# Shaping a minibinder against a tetratricopeptide repeat protein

The surface this binder covers is a loop and its neighbouring helices on a tetratricopeptide repeat protein from Betaproteobacteria. Hydrophobic side chains sit in the loop, with charged ones nearby.

The target sequence: MNKLLALTLSIAAASAAFQQPVLADSKPSVATTPDKLAQARTQVEARQWAAALAELRRINDTSSADWNNLMGYCLRKSPSPDLDAAERHYNEALRIAPQHRGALEYSGELYLMKGDLASAEKRLAALDKECLFGCEEYTDLKKAIERFKAAGNRFVAPR

The 93-residue starting binder: MSKAEEALENLKERLKELEKGSKDEKYKLSPEDAKELEKLRKEVVKELEKAENSPDIKALRDYFKQRKGMFKKDPIDFDRAERKIDEFLKILK

Co-folded model of the target and the binder:
Amino acid sequence: MNKLLALTLSIAAASAAFQQPVLADSKPSVATTPDKLAQARTQVEARQWAAALAELRRINDTSSADWNNLMGYCLRKSPSPDLDAAERHYNEALRIAPQHRGALEYSGELYLMKGDLASAEKRLAALDKECLFGCEEYTDLKKAIERFKAAGNRFVAPR
Amino acid sequence: MSKAEEALENLKERLKELEKGSKDEKYKLSPEDAKELEKLRKEVVKELEKAENSPDIKALRDYFKQRKGMFKKDPIDFDRAERKIDEFLKILK
Repeated sequence: MNKLLALTLSIAAASAAFQQPVLADSKPSVATTPDKLAQARTQVEARQWAAALAELRRINDTSSADWNNLMGYCLRKSPSPDLDAAERHYNEALRIAPQHRGALEYSGELYLMKGDLASAEKRLAALDKECLFGCEEYTDLKKAIERFKAAGNRFVAPR
Repeated sequence: MSKAEEALENLKERLKELEKGSKDEKYKLSPEDAKELEKLRKEVVKELEKAENSPDIKALRDYFKQRKGMFKKDPIDFDRAERKIDEFLKILK
């Protein structure tokens, strides 16, 4: 008996993909409609960074803000992070969609990693305008800025 | 008191009621509460459409229109919500 089928049966996931949890902390949210990024999001959920990057590069949707945001996320989360590439992808996501909440948060956090508080605060102000009465992206970036200031203007990873 | 001001005040009052029942300053809405807040958001848009035809009123109307459905997903920060509504009321004067 072959064990090949074990984990690939998540294709029934077509309906489950509409119910993917919102991972406001550091993870991109799942779209409610079928999307070509679904496999990459699943691989991100499984922390399969190399597989996620390979899938994203296969898709090569450079004009999509969501695609660029996922690229940046995987590049940052990889065991050997490429922060400069991640920054370029977040900036492209924001050029395409200036109100992209995930890219605003992740770009803001990346600027804190680079010691650039002013750029992080600009992202927070953009989130403040975009989110009506709150959103997890605003809260997470605000907490990251507070940790940065409390640590003497140094980046502190979330717990 | 304009109708648009009343619509914003109704939204503010409902949010204050929800805050009284919350144990957490971040509050994830029940589906029923999210539906009610969506109804109040629609009423704000409706009354801003009737209000004077100024650029500031149009921008505020469009701001609320563009945020359809956010109550289903986003938690409520009650201190922020109060500050934001007070800012919006200043636009209406």

All structures and outcomes here are computed predictions, not measurements. Each variant is built on the current lead, initially the starting binder, and compared with it. Replaced residues always belong to the binder, and the partners they touch belong to the target.

## Leucine 15 to methionine

Leu15, in helix 1, rests against the target's Phe133. Is binding better with methionine here?

Not better; the prediction is about the same, so the lead stays. Met15 also meets Phe133, suggesting that either hydrophobic side chain serves.

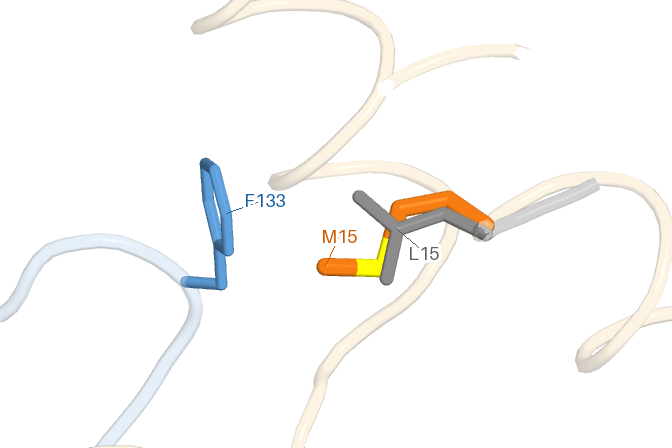
Leucine 15 to methionine beside Phe133, with the old side chain gray, the new one orange and the target's residues blue. Only one of the repeated predictions is pictured each time, with dashes for its possible hydrogen bonds; the text follows the consensus of the predictions, so the two can differ.

## Proline 75 to leucine, phenylalanine 88 to methionine

Pro75, in the loop between helices 3 and 4, touches Glu136, while Phe88 in helix 4 touches Leu132. Do these replacements damage binding?

They do; predicted binding suffers badly, and no reliable placement emerges. Losing proline's rigidity or the aromatic ring could be responsible.

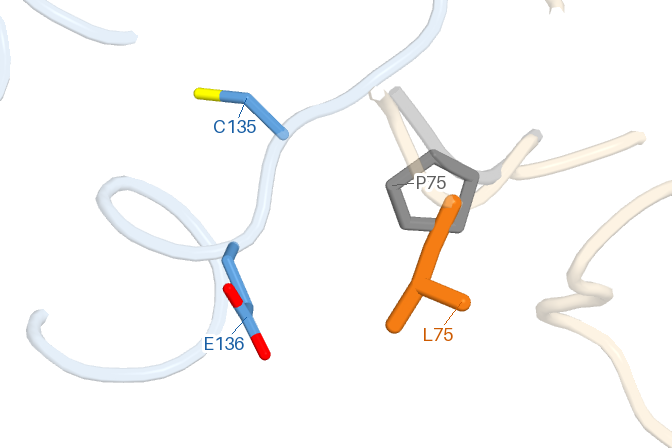
Proline 75 to leucine, with the target's Cys135 and Glu136.

## Leucine 15 to histidine, methionine 70 to asparagine

Leu15 contacts Phe133, and the loop residue Met70 grazes Arg101 and Leu132. Does this pair weaken binding?

Yes, it is predicted to. The binder shifts, although both positions keep their partners. More polar side chains may suit this hydrophobic patch poorly, but their effects cannot be separated.

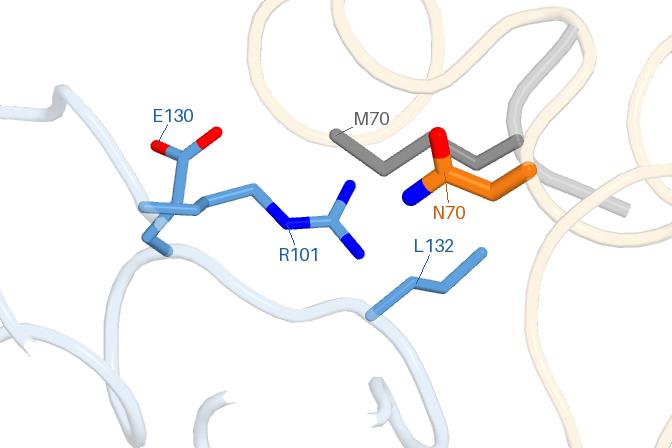
Methionine 70 to asparagine, near the target's Arg101, Glu130 and Leu132.

## Tyrosine 63 to phenylalanine, isoleucine 76 to phenylalanine

Tyr63, in helix 3, hydrogen-bonds to the Lys129 backbone and leans on Leu132. In the loop, Ile76 contacts Phe133. How would these replacements change engagement?

They sharply weaken modelled engagement, leaving the binder's position uncertain. Phe63 lacks the hydrogen-bonding hydroxyl, and Phe76 may crowd the loop; either could matter.

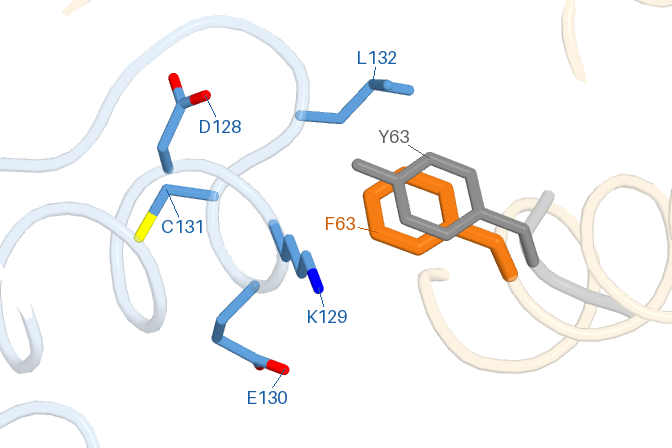
Tyrosine 63 to phenylalanine, with target residues Asp128 through Leu132.

## Arginine 67 to alanine

Arg67, in helix 3, lies along Glu130, forming a salt bridge and a hydrogen bond to its backbone. Does the alanine variant bind less well than the current lead?

Yes, far less well in the prediction, with no dependable arrangement. Alanine has neither the reach nor the charge for those interactions, which probably anchor the binder.

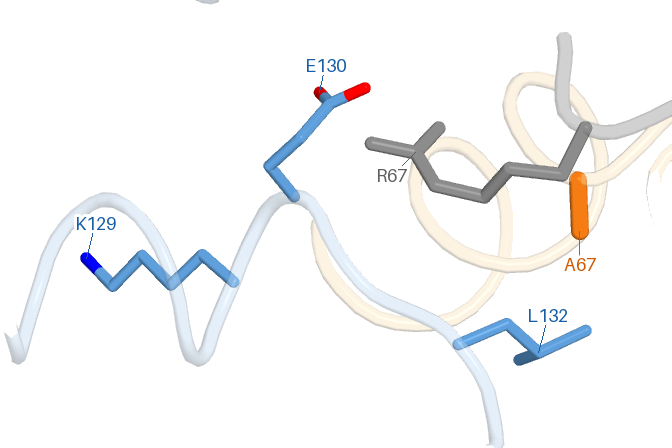
Arginine 67 to alanine, with the target's Lys129, Glu130 and Leu132.

## Isoleucine 76 to tyrosine, aspartate 77 to glutamine

Both loop residues meet Phe133, Ile76 by nonpolar contact and Asp77 by a backbone-to-backbone hydrogen bond. Is this change favourable?

No, it is computed to be highly unfavourable, and no convincing complex forms. Glutamine could keep a backbone bond, so suspicion again falls on a ring at 76, though that replacement is never tested alone.

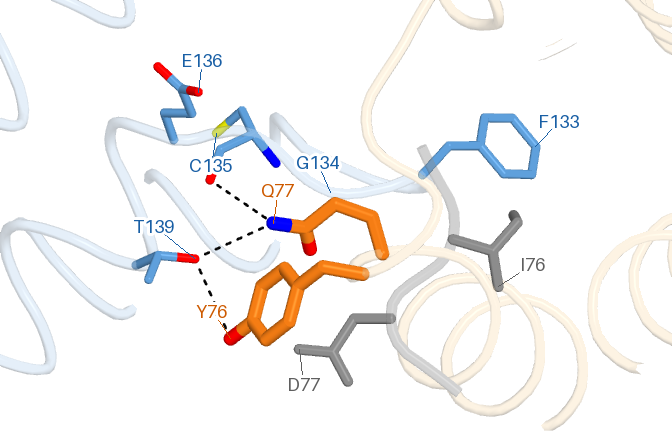
Isoleucine 76 to tyrosine and aspartate 77 to glutamine, with the target's Phe133 through Glu136 and Thr139.

## Phenylalanine 64 to aspartate, arginine 80 to phenylalanine

Phe64, in helix 3, covers Leu132. Arg80, in helix 4, forms a salt bridge with Asp128, hydrogen-bonds to the Asp128 and Cys131 backbones, and touches Phe133. Is binding better after these replacements?

No, it is predicted to be worse. The binder shifts, and Phe80 spreads across Asp128, Cys131, Phe133, Gly134 and Tyr138. Asp64 only brushes Leu132, and the binder's Tyr63 loses its bond to Lys129. A charge beside Leu132 may cost more than the new ring offers.

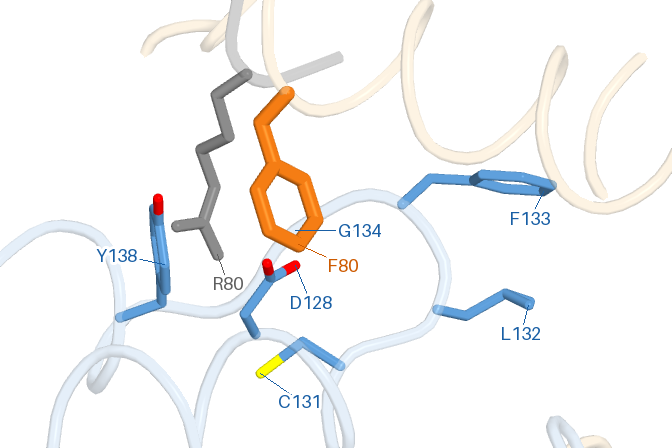
Arginine 80 to phenylalanine, with target residues including Asp128, Phe133 and Tyr138.

## Leucine 11 to arginine

Leu11, in helix 1, sits against Phe133. Does arginine here damage binding?

It does, severely, by the prediction, and the binder finds no clear seat. A long, charged side chain probably disrupts the hydrophobic pocket around Phe133.

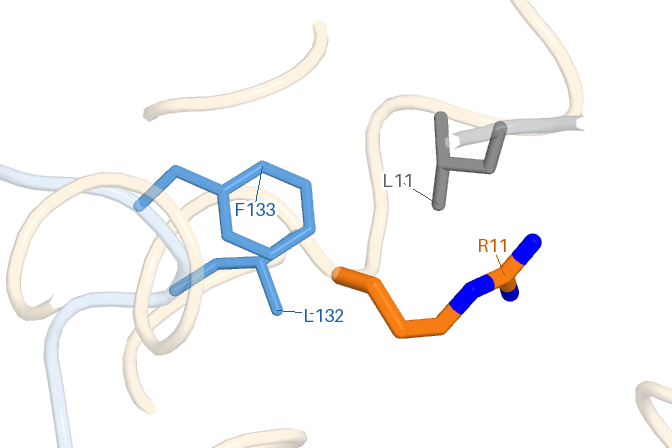
Leucine 11 to arginine, near the target's Leu132 and Phe133.

## Phenylalanine 71 to valine, lysine 72 to glutamate

In the loop, Phe71 touches Leu132 and Phe133, while Lys72 has no consistent partner. Do these replacements weaken binding?

No, they greatly strengthen predicted binding, and this variant becomes the current lead. Val71 touches only Phe133, and Glu72 still has no steady partner. The binder's Arg41 now reaches Leu132, and its Tyr63 and Arg67 gain contact with Lys129. The smaller valine may let the target loop settle in, though the charge reversal could also contribute.

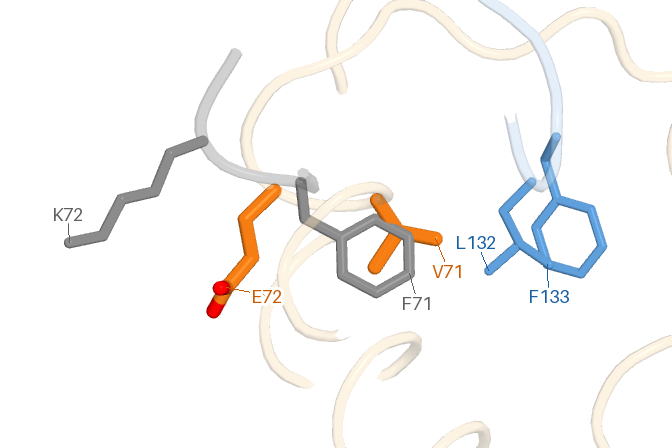
Phenylalanine 71 to valine and lysine 72 to glutamate, with the target's Leu132 and Phe133.

## Methionine 70 to asparagine, aspartate 74 to serine

Met70 now lies against Leu132. Further along the loop, Asp74 forms a salt bridge with Arg101 and touches Cys135. How would this pair change engagement?

Predicted engagement falls steeply, and no trustworthy complex remains. The variant gives up both hydrophobic cover and a charge pairing, so either loss could explain it.

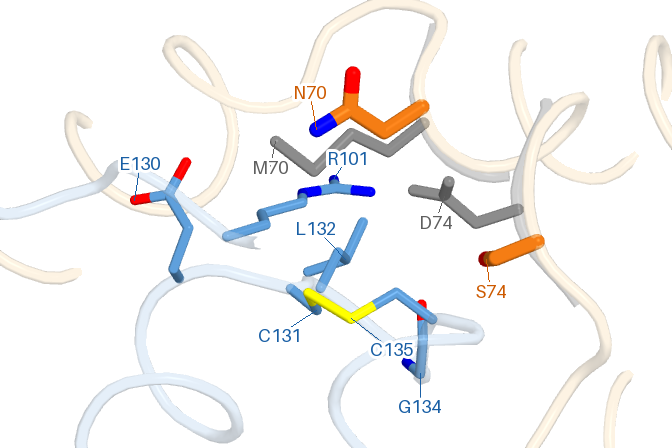
Methionine 70 to asparagine and aspartate 74 to serine, with target residues including Arg101, Leu132 and Cys135.

## Lysine 73 to alanine

Lys73, also in the loop, makes no lasting contact with the target. Does the alanine variant bind less well than the current lead?

Yes, much less well as modelled, with its placement unresolved. The contacts do not explain this; an effect on the loop's shape is only a guess.

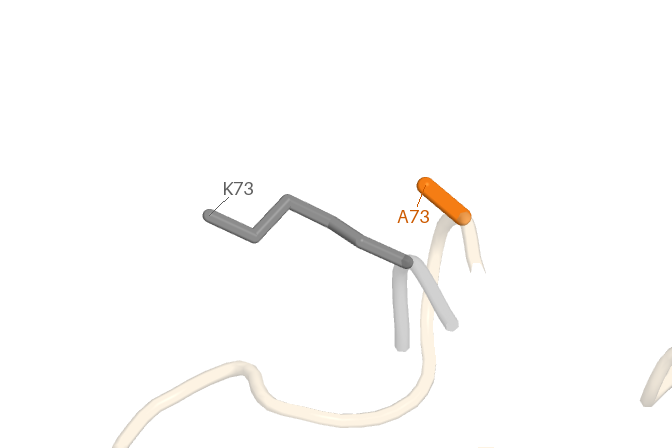
Lysine 73 to alanine, with no target residue close enough to draw.

## Tyrosine 63 to serine

Tyr63 hydrogen-bonds to the Lys129 backbone and rests on Lys129 and Leu132. Is serine a favourable replacement?

No, it is predicted to be very unfavourable, yielding no credible binding position. Serine keeps a hydroxyl but lacks the ring, which probably both covers Leu132 and carries the hydroxyl to its partner.

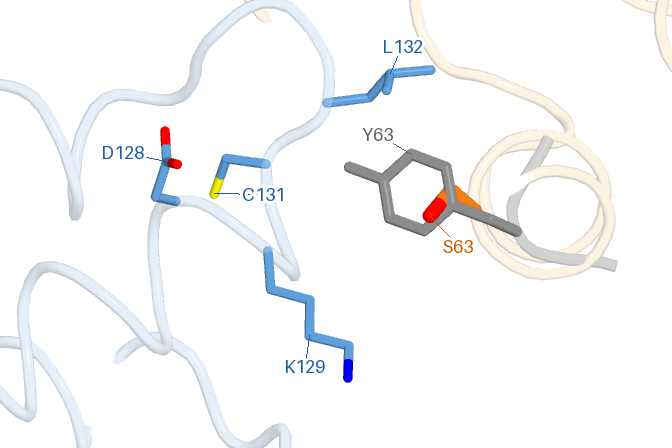
Tyrosine 63 to serine, with the target's Asp128, Lys129, Cys131 and Leu132.

## Lysine 26 to threonine, aspartate 74 to glutamate

Lys26, in an earlier loop, touches Thr139. Asp74 pairs with Arg101 and contacts Cys135. Is binding better after these replacements?

No, predicted binding is far worse. Thr26 only skims Thr139. Glu74 keeps both partners and bonds to the Glu136 backbone, but approaches the negative Glu137. The binder's Tyr63 also trades its Lys129 bond for one to Cys131. Charge repulsion may contribute, though neither replacement is isolated.

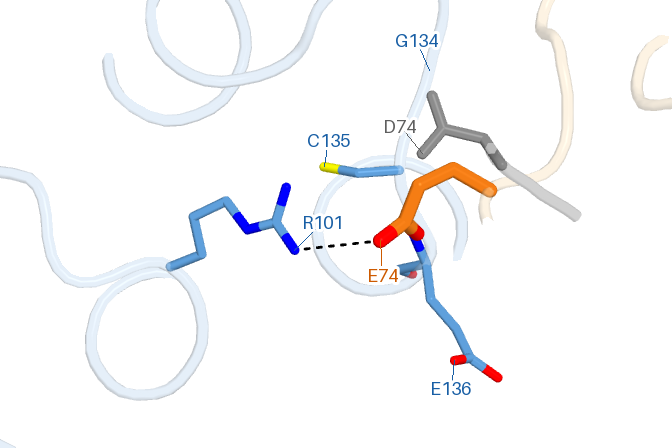
Aspartate 74 to glutamate, with the target's Arg101, Gly134, Cys135 and Glu136.

## Arginine 80 to leucine

In the current lead, Arg80 forms a salt bridge with Asp128 and touches Tyr138. Does leucine here damage binding?

It doesn't; computed binding improves, making this the current lead. Leu80 nestles against Asp128, Phe133 and Tyr138, while the binder's Arg83 takes over the salt bridge. The gain probably comes from adding hydrophobic contact while Asp128 stays paired.

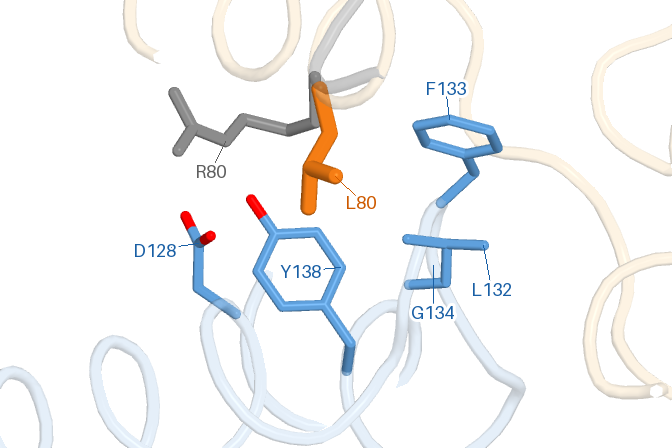
Arginine 80 to leucine, with target residues including Asp128, Phe133 and Tyr138.

## Arginine 67 to tyrosine

Arg67 now hydrogen-bonds to the Lys129 and Glu130 backbones, pairs with Glu130's charge and touches Leu132. Does tyrosine weaken binding?

Yes, the prediction is weaker. Tyr67 keeps the backbone bonds and lies against Glu130, Cys131 and Leu132, but the salt bridge is gone, as is the contact between the binder's Val71 and Phe133. Taken with the alanine variant, this suggests that both reach and positive charge matter.

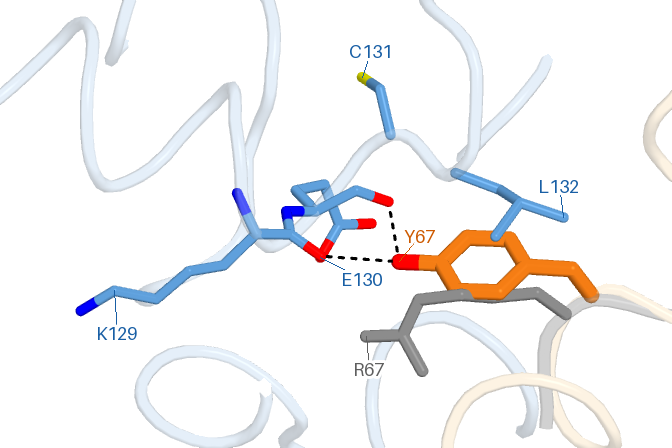
Arginine 67 to tyrosine, with target residues Lys129 through Leu132.

## Tyrosine 63 to lysine, leucine 80 to histidine

Tyr63 holds Lys129 and Leu132, while Leu80 meets Asp128, Phe133 and Tyr138. How would these replacements change engagement?

They weaken predicted engagement drastically, leaving no well-defined complex. Losing tyrosine fits the earlier results at 63, but the more polar His80 may share responsibility.

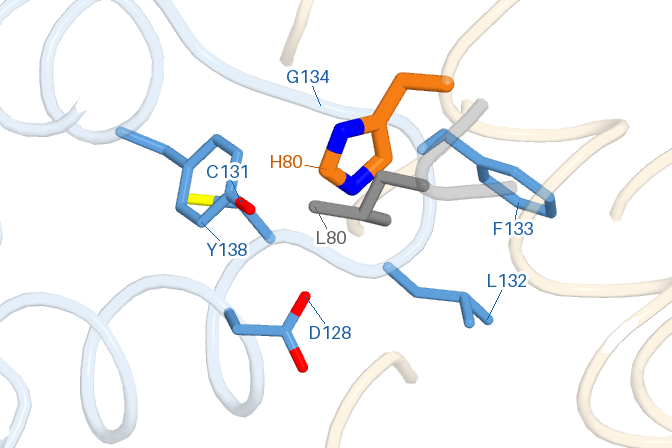
Leucine 80 to histidine, with target residues including Asp128, Phe133 and Tyr138.

## What the target wants

The best design carries phenylalanine 71 to valine, lysine 72 to glutamate and arginine 80 to leucine. It is predicted to bind far better than the start, with a confidently modelled interface.

Its sequence: MSKAEEALENLKERLKELEKGSKDEKYKLSPEDAKELEKLRKEVVKELEKAENSPDIKALRDYFKQRKGMVEKDPIDFDLAERKIDEFLKILK

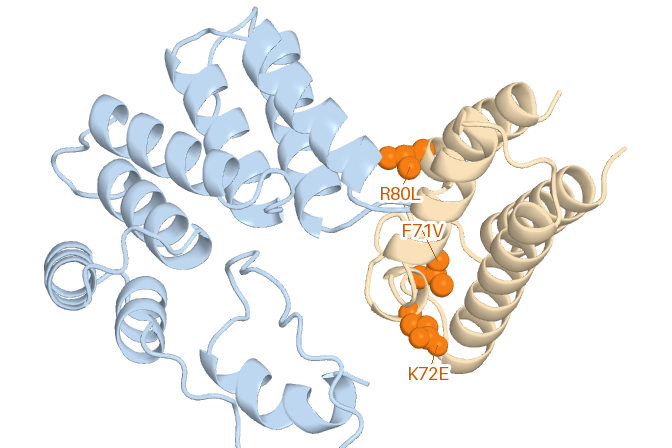
The final complex, with the target pale blue, the binder pale orange and the replaced side chains as orange spheres.

The predictions favor a hydrophobic pocket for the target's Phe133, lined by the binder's Leu11, Leu15, Val71, Ile76, Leu80, Ala81 and Ile85, with methionine tolerated at 15. The binder's Tyr63, Phe64 and Met70 cover the neighbouring Leu132.

Around that core, they favor tyrosine at binder position 63 and arginine at 67, bonding to the target backbone, with Arg67 also pairing with Glu130. The binder's Asp74 pairs with the target's Arg101, its Asp77 with Lys142, and its Arg83 and Lys84 with Asp128.

The predictions argue against a charge at binder position 11 and against replacing Tyr63, Arg67 or even the non-contacting Lys73. Evidence from paired replacements, which is less certain, also discourages rings at 76, polar residues at 15, 64 or 70, and changes to Asp74 or Pro75.